The target is translation initiation factor IF-1, a small protein that helps bacterial ribosomes begin protein synthesis. The site on it is a patch of strands and loops where hydrophobic side chains lie among acidic ones.

Target sequence: MPKNDEIAVEGTVTEALPNAMFKVKIDEQHEVLAILSGRIRMNFVRIVPGDKVRVVLSPYDLTRGRITWRVKG

The starting design is a helical minibinder of 90 residues: SQLELAEKLVRIAKRFIADKKRSAERLVTTIRIFLRIAIRYLKRSRRFIRRLKRKKRRLEKEGPRMTREEAEEVGREVVEILEEEIKKMQ

Binder helix 1 lies against target Asp5, Ile7, Pro59 and Tyr60, while helix 2 reaches target Asp27, His30 and Asp61. Both meet target Leu62. All structures and binding outcomes here are computed, not measured. Each mutant is compared with its parent sequence, the best design so far.

## Mutant 1: Ile12Lys and Tyr41Ile

In summary, Ile12Lys with Tyr41Ile is a predicted setback. In the parent sequence, Ile12 on helix 1 rests against target Asp5, Ile7 and Pro59, and Tyr41 on helix 2 against target Val9. The mutant cannot be placed reliably. A charge may be unwelcome in the largely hydrophobic surroundings of position 12, but either change could be responsible. Neither is kept.

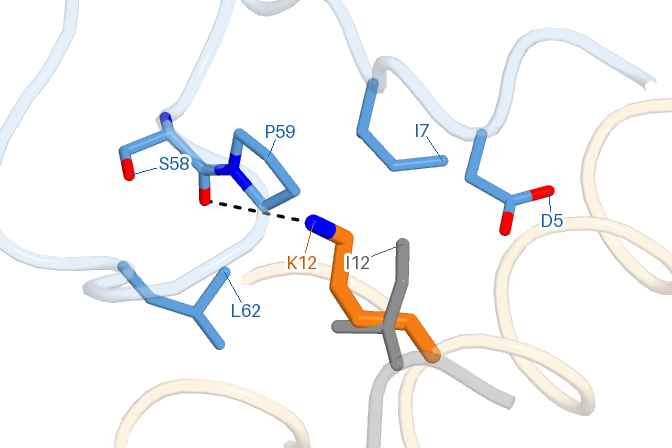
Ile12Lys near target Asp5, Ile7 and Pro59, with the old side chain gray, the new one orange and target residues blue. Each close-up shows one of several predicted models, with close polar atoms joined by dashes; only those that persist from model to model count as bonds in the text.

## Mutant 2: Ile33Glu and Arg40Met

In silico, Ile33Glu with Arg40Met should lower affinity, so the parent sequence stands. On helix 2, Ile33 lies against target His30 and Leu62, whereas Arg40 only grazes the target. No dependable complex emerges for the mutant, plausibly because burying a carboxylate beside leucine is costly.

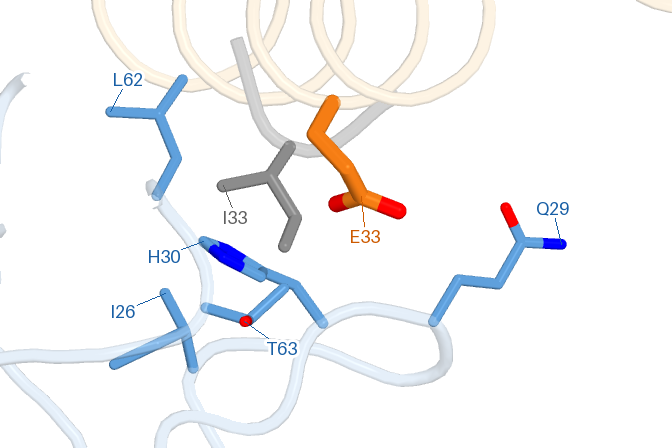
Ile33Glu near target His30, Leu62 and Thr63.

## Mutant 3: Thr30Gln and Arg32Lys

With Thr30Gln and Arg32Lys, the predicted interaction is greatly reinforced. On helix 2, Thr30 simply touches target Leu62. The longer Gln30 keeps that contact and hydrogen bonds to target Asp61 and the Leu62 backbone. Lys32 meets target His30 as arginine does, so glutamine seems the likelier contributor, though it is not tested alone. Both changes carry forward.

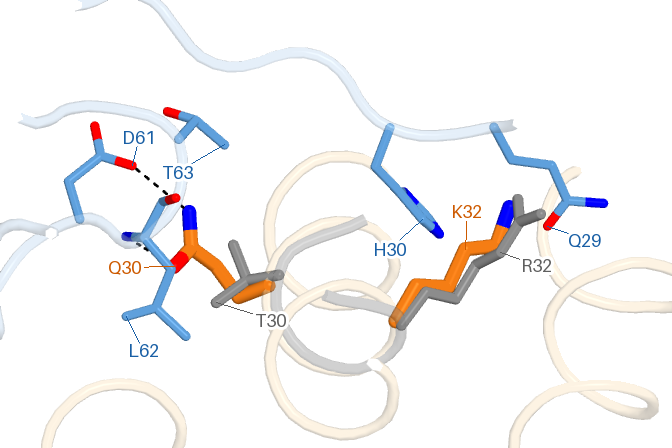
Thr30Gln and Arg32Lys with target His30, Asp61 and Leu62.

## Mutant 4: Gln30Arg and Lys56Leu

The modelled complex bearing Gln30Arg and Lys56Leu is likely much looser than with the parent sequence. Arg30 forms a salt bridge with target Asp61 and a hydrogen bond to Thr63, but loses the Leu62 backbone bond. Binder Arg26 loses its own bridge to Asp61, suggesting the arginines compete. On helix 3, Leu56 gives up lysine's links to target Asp27 and Gln29. Both changes are dropped.

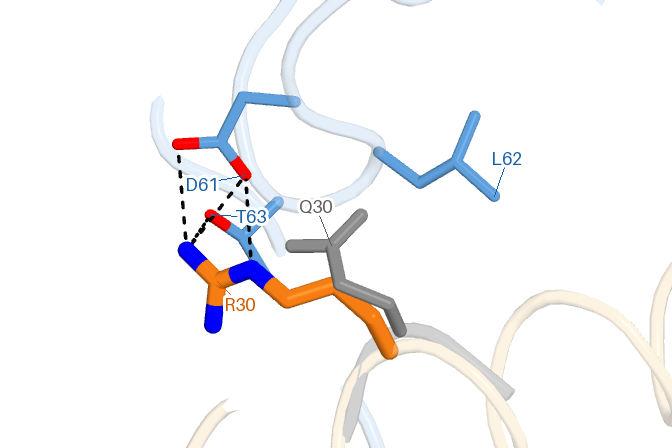
Gln30Arg beside target Asp61, Leu62 and Thr63.

## Mutant 5: Arg11Leu and Ile37Lys

Arg11Leu with Ile37Lys amounts to a large predicted setback and is discarded. In the parent sequence, Arg11 pairs with target Asp5, and Ile37 nestles against target Ile7, Val9 and Leu57. The mutant's placement is uncertain, but removing a salt bridge and putting a charge among hydrophobic residues could both hurt.

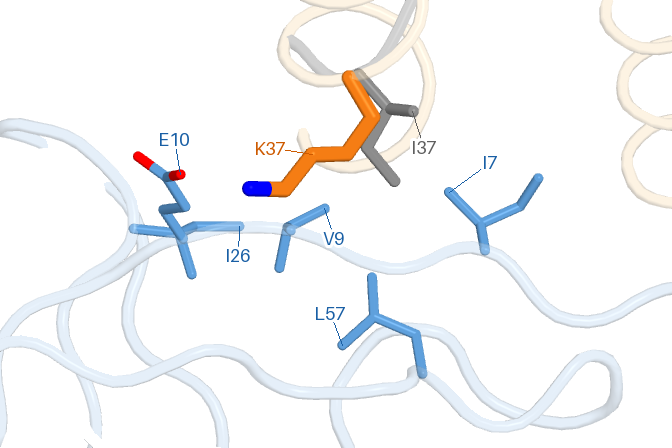
Ile37Lys, overlaid on the parent's pose, near target Ile7, Val9 and Leu57.

## Mutant 6: Tyr41Met and Glu60Arg

In silico, Tyr41Met with Glu60Arg should leave affinity about the same. Met41 touches target Ile7, replacing tyrosine's contacts with Val9 and the Glu10 backbone. On binder helix 3, Arg60 loses glutamate's hydrogen bond to target Gln29, while binder Arg36 gains one. These exchanges may balance out. The parent sequence stays.

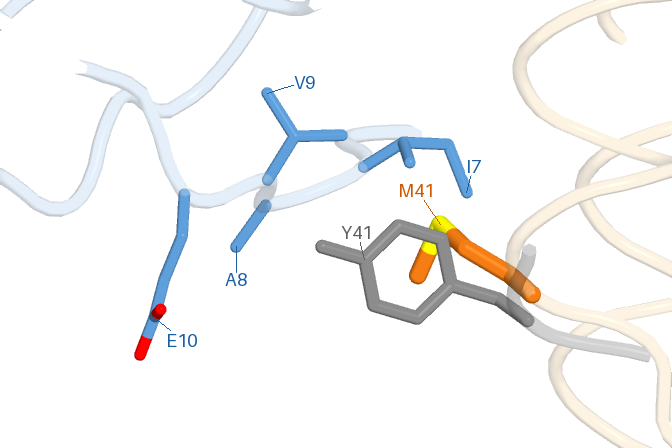
Tyr41Met near target Ile7, Val9 and Glu10.

## Mutant 7: Arg26Trp and Lys32Ile

Due to Arg26Trp and Lys32Ile, the computed interaction is strongly reinforced. On helix 2, Trp26 trades a salt bridge for packing against target Asp61, and Ile32 lets go of target His30. Helix 1 gains contacts: Leu5 with target Ile7, Arg15 with the target Pro59 backbone, and Phe16 with target Tyr60. The broad indole ring may help seat the binder, though the two changes cannot be separated. Both join the parent sequence.

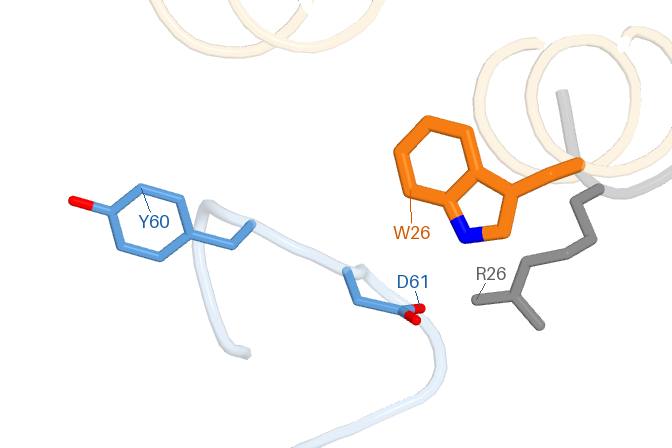
Arg26Trp beside target Tyr60 and Asp61.

## Mutant 8: Arg36Ala and Arg40Thr

Overall, Arg36Ala with Arg40Thr is predicted to be neutral, and is not adopted. Both helix 2 arginines form salt bridges with target Asp27, whereas Ala36 hardly reaches it and Thr40 makes no lasting contact. These bridges may be worth little, or new packing elsewhere, such as binder Ile37 against target Val9, may compensate.

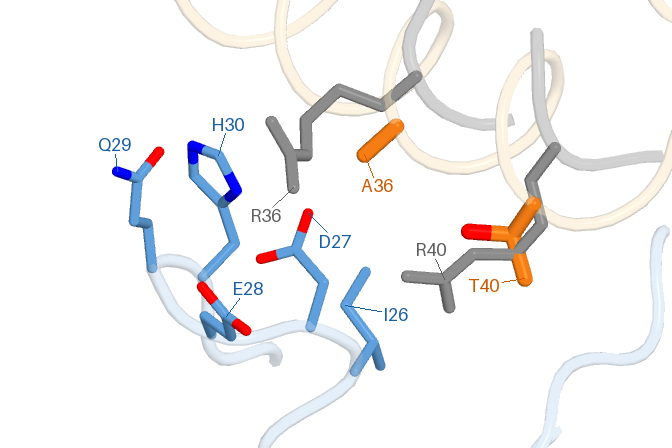
Arg36Ala and Arg40Thr near target Ile26, Asp27 and Gln29.

## Mutant 9: Ile12Ala and Gln30Ser

By computation, Ile12Ala with Gln30Ser should lower affinity sharply. Ala12 loses target Ile7 and only brushes Pro59, while Ser30 lacks glutamine's hydrogen bonds to target Asp61 and the Leu62 backbone. Both side chains appear too short to reach their partners, and neither is retained.

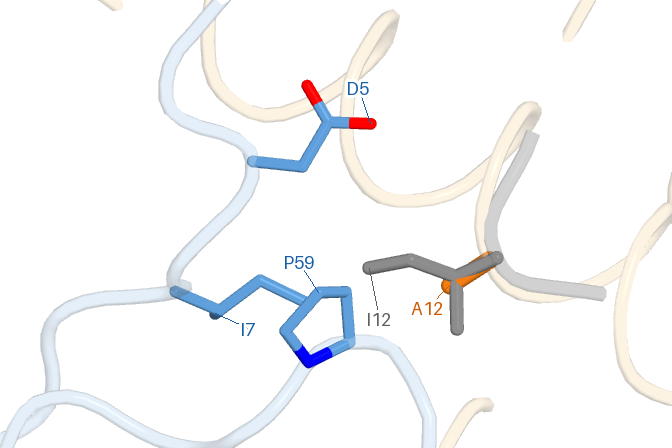
Ile12Ala near target Asp5, Ile7 and Pro59.

## Mutant 10: Arg15Met and Arg36Lys

With Arg15Met and Arg36Lys, the predicted interaction is undermined. Met15 still touches target Tyr60 but loses the Asp5 salt bridge and the Pro59 backbone bond. Lys36 keeps the bridge to target Asp27 while losing Gln29. Since alanine at position 36 is tolerated in mutant 8, suspicion falls on position 15. The parent sequence stands.

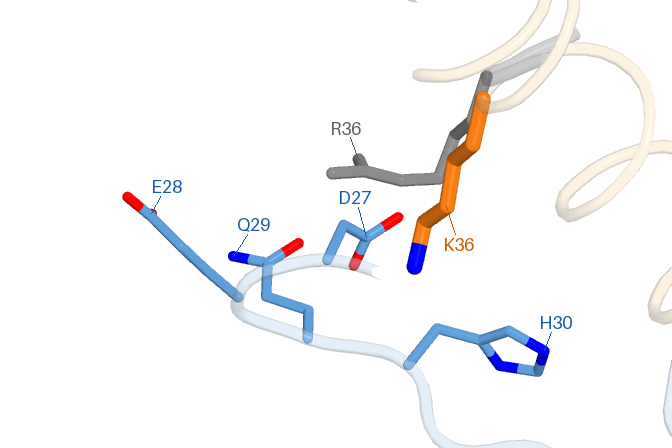
Arg36Lys beside target Asp27 and Gln29.

## Mutant 11: Arg11Asn and Arg15Met

The modelled complex bearing Arg11Asn and Arg15Met is likely looser than with the parent sequence. Asn11 hydrogen bonds to target Asp5 and Met15 rests on target Pro59, but both salt bridges to Asp5 are gone. That acidic loop seems to prefer positive partners, and the arginines stay.

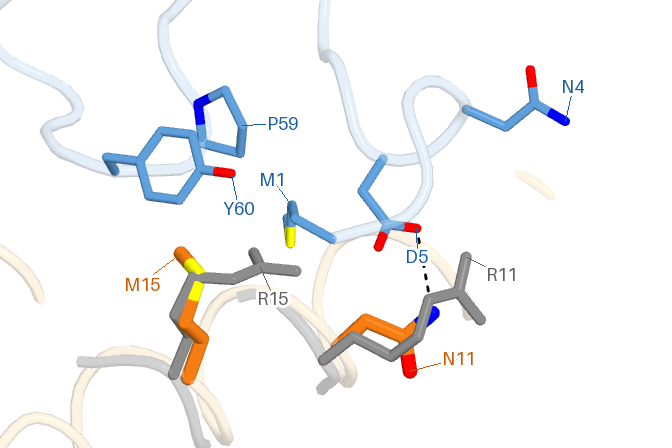
Arg11Asn and Arg15Met near target Asp5, Pro59 and Tyr60.

## Mutant 12: Ile37Val and Tyr41Arg

The prediction for Ile37Val with Tyr41Arg is a setback, so neither is kept. Position 37 shifts from target His30 to Ile7 and Val9, and Arg41 swaps packing on target Val9 for a bond to the Ala8 backbone. Binder Leu5 loses target Ile7, and binder Arg36 its polar links, while other packing appears. These mixed contacts offer no clear cause.

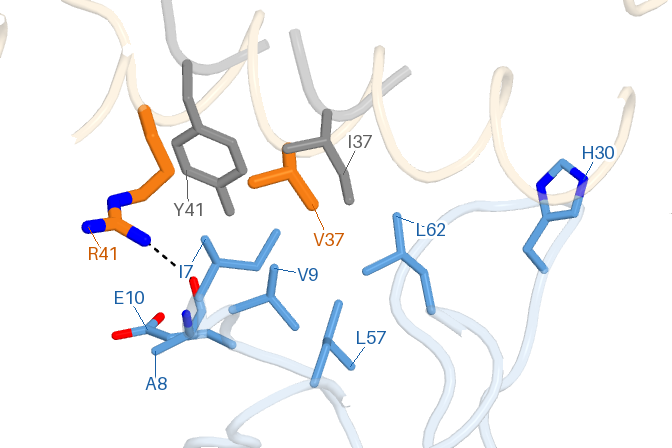
Ile37Val and Tyr41Arg near target Ile7, Ala8, Val9 and His30.

## Mutant 13: Ile12Met and Ile37Val

In silico, Ile12Met with Ile37Val should lower affinity substantially. Met12 keeps target Ile7 and Pro59 and adds Leu62, while Val37 leaves target His30 and only skims Ile7 and Leu57. The contacts do not explain so large a drop, although flexible methionine may fit less well than branched isoleucine. Both changes are set aside.

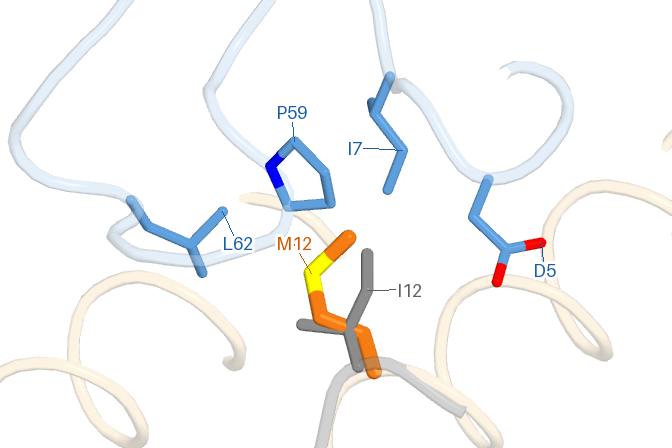
Ile12Met among target Ile7, Pro59 and Leu62.

## Mutant 14: Arg46Pro and Ala71Val

After Arg46Pro and Ala71Val, the computed interaction is essentially undisturbed. These positions, on binder helices 3 and 4, have no persistent contact with the target before or after, which probably explains the result. The parent sequence is retained.

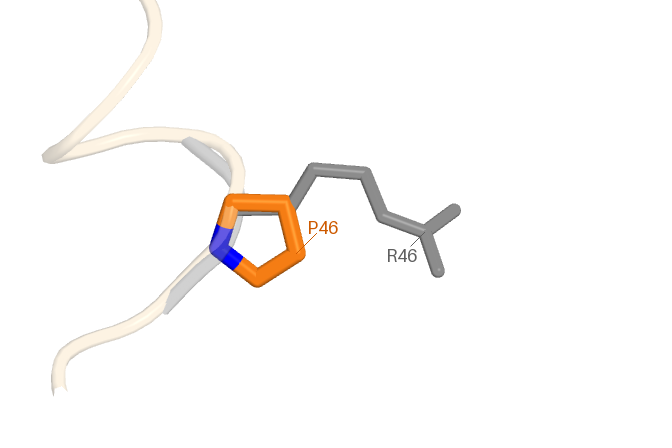
Arg46Pro, with no target residue close enough to draw.

## Mutant 15: Phe16Leu and Phe34Ile

The complex bearing Phe16Leu and Phe34Ile is predicted to be tighter than with the parent sequence. Leu16 on helix 1 preserves contact with target Tyr60 and Leu62. On helix 2, Ile34 settles against Leu62, which phenylalanine scarcely reaches, and binder Ile12 now meets it too. Smaller aliphatic side chains may close around this target leucine more snugly. Both changes carry forward.

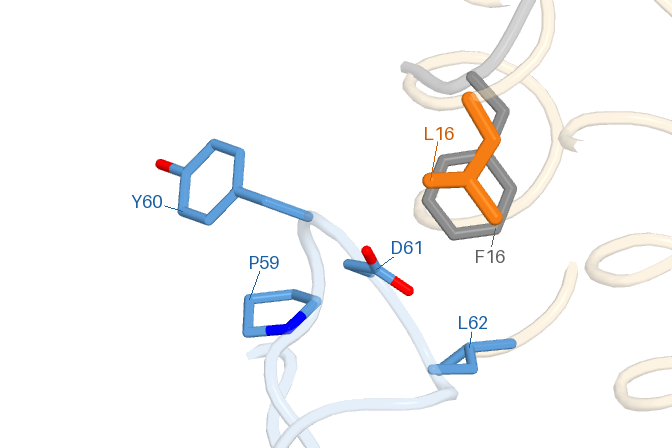
Phe16Leu beside target Tyr60 and Leu62.

## Mutant 16: Ile12Glu and Ile33Gln

In summary, Ile12Glu with Ile33Gln is a large predicted setback. Gln33 adds hydrogen bonds to target His30 and the Leu62 backbone, but Glu12 puts a charge against target Ile7, Pro59 and Leu62, and helix 1 loses its packing on target Tyr60. The cost of stripping water from these polar groups may outweigh the new bonds. Neither change is kept.

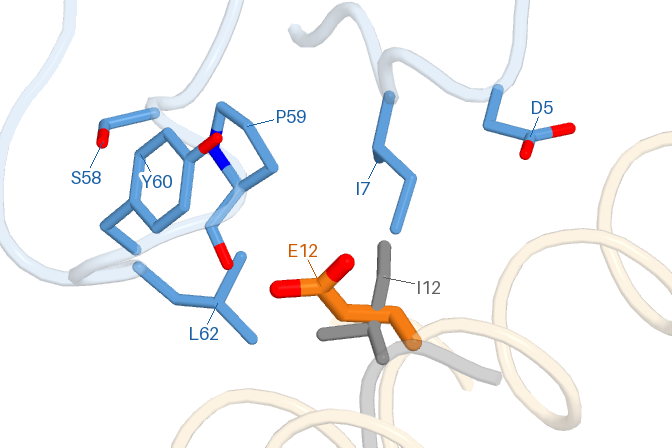
Ile12Glu among target Asp5, Ile7, Pro59 and Leu62.

## What the predictions favor

The best design is mutant 15, predicted to bind far better than the start and differing from it by Phe16Leu, Arg26Trp, Thr30Gln, Arg32Ile and Phe34Ile.

Final sequence: SQLELAEKLVRIAKRLIADKKRSAEWLVTQIIIILRIAIRYLKRSRRFIRRLKRKKRRLEKEGPRMTREEAEEVGREVVEILEEEIKKMQ

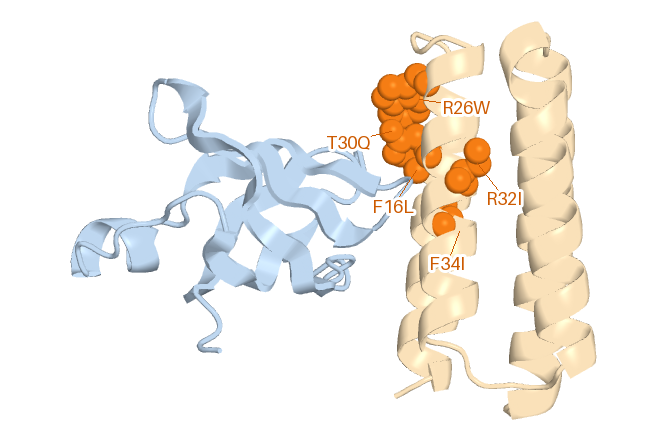
The whole final complex, with the target pale blue, the binder pale orange and side chains that differ from the start as orange spheres.

The predictions favor a hydrophobic center, with binder Ile12, Leu16, Ile33 and Ile34 gathered around target Leu62 and Ile12 also covering target Ile7 and Pro59. Around it, they favor binder Trp26 against target Asp61, binder Gln30 bonding to Asp61 and the Leu62 backbone, and binder Arg11 and Arg15 pairing with target Asp5. Salt bridges from binder positions 36 and 40 appear dispensable.

Because the changes come in pairs, individual roles remain inferences. Still, every mutant that replaces binder Ile12, Arg15, Gln30, Ile33 or Ile37 fares worse. The predictions argue against putting charge at binder positions 12, 33 or 37, shortening the side chains at 12 or 30, and removing the positive charges that face target Asp5.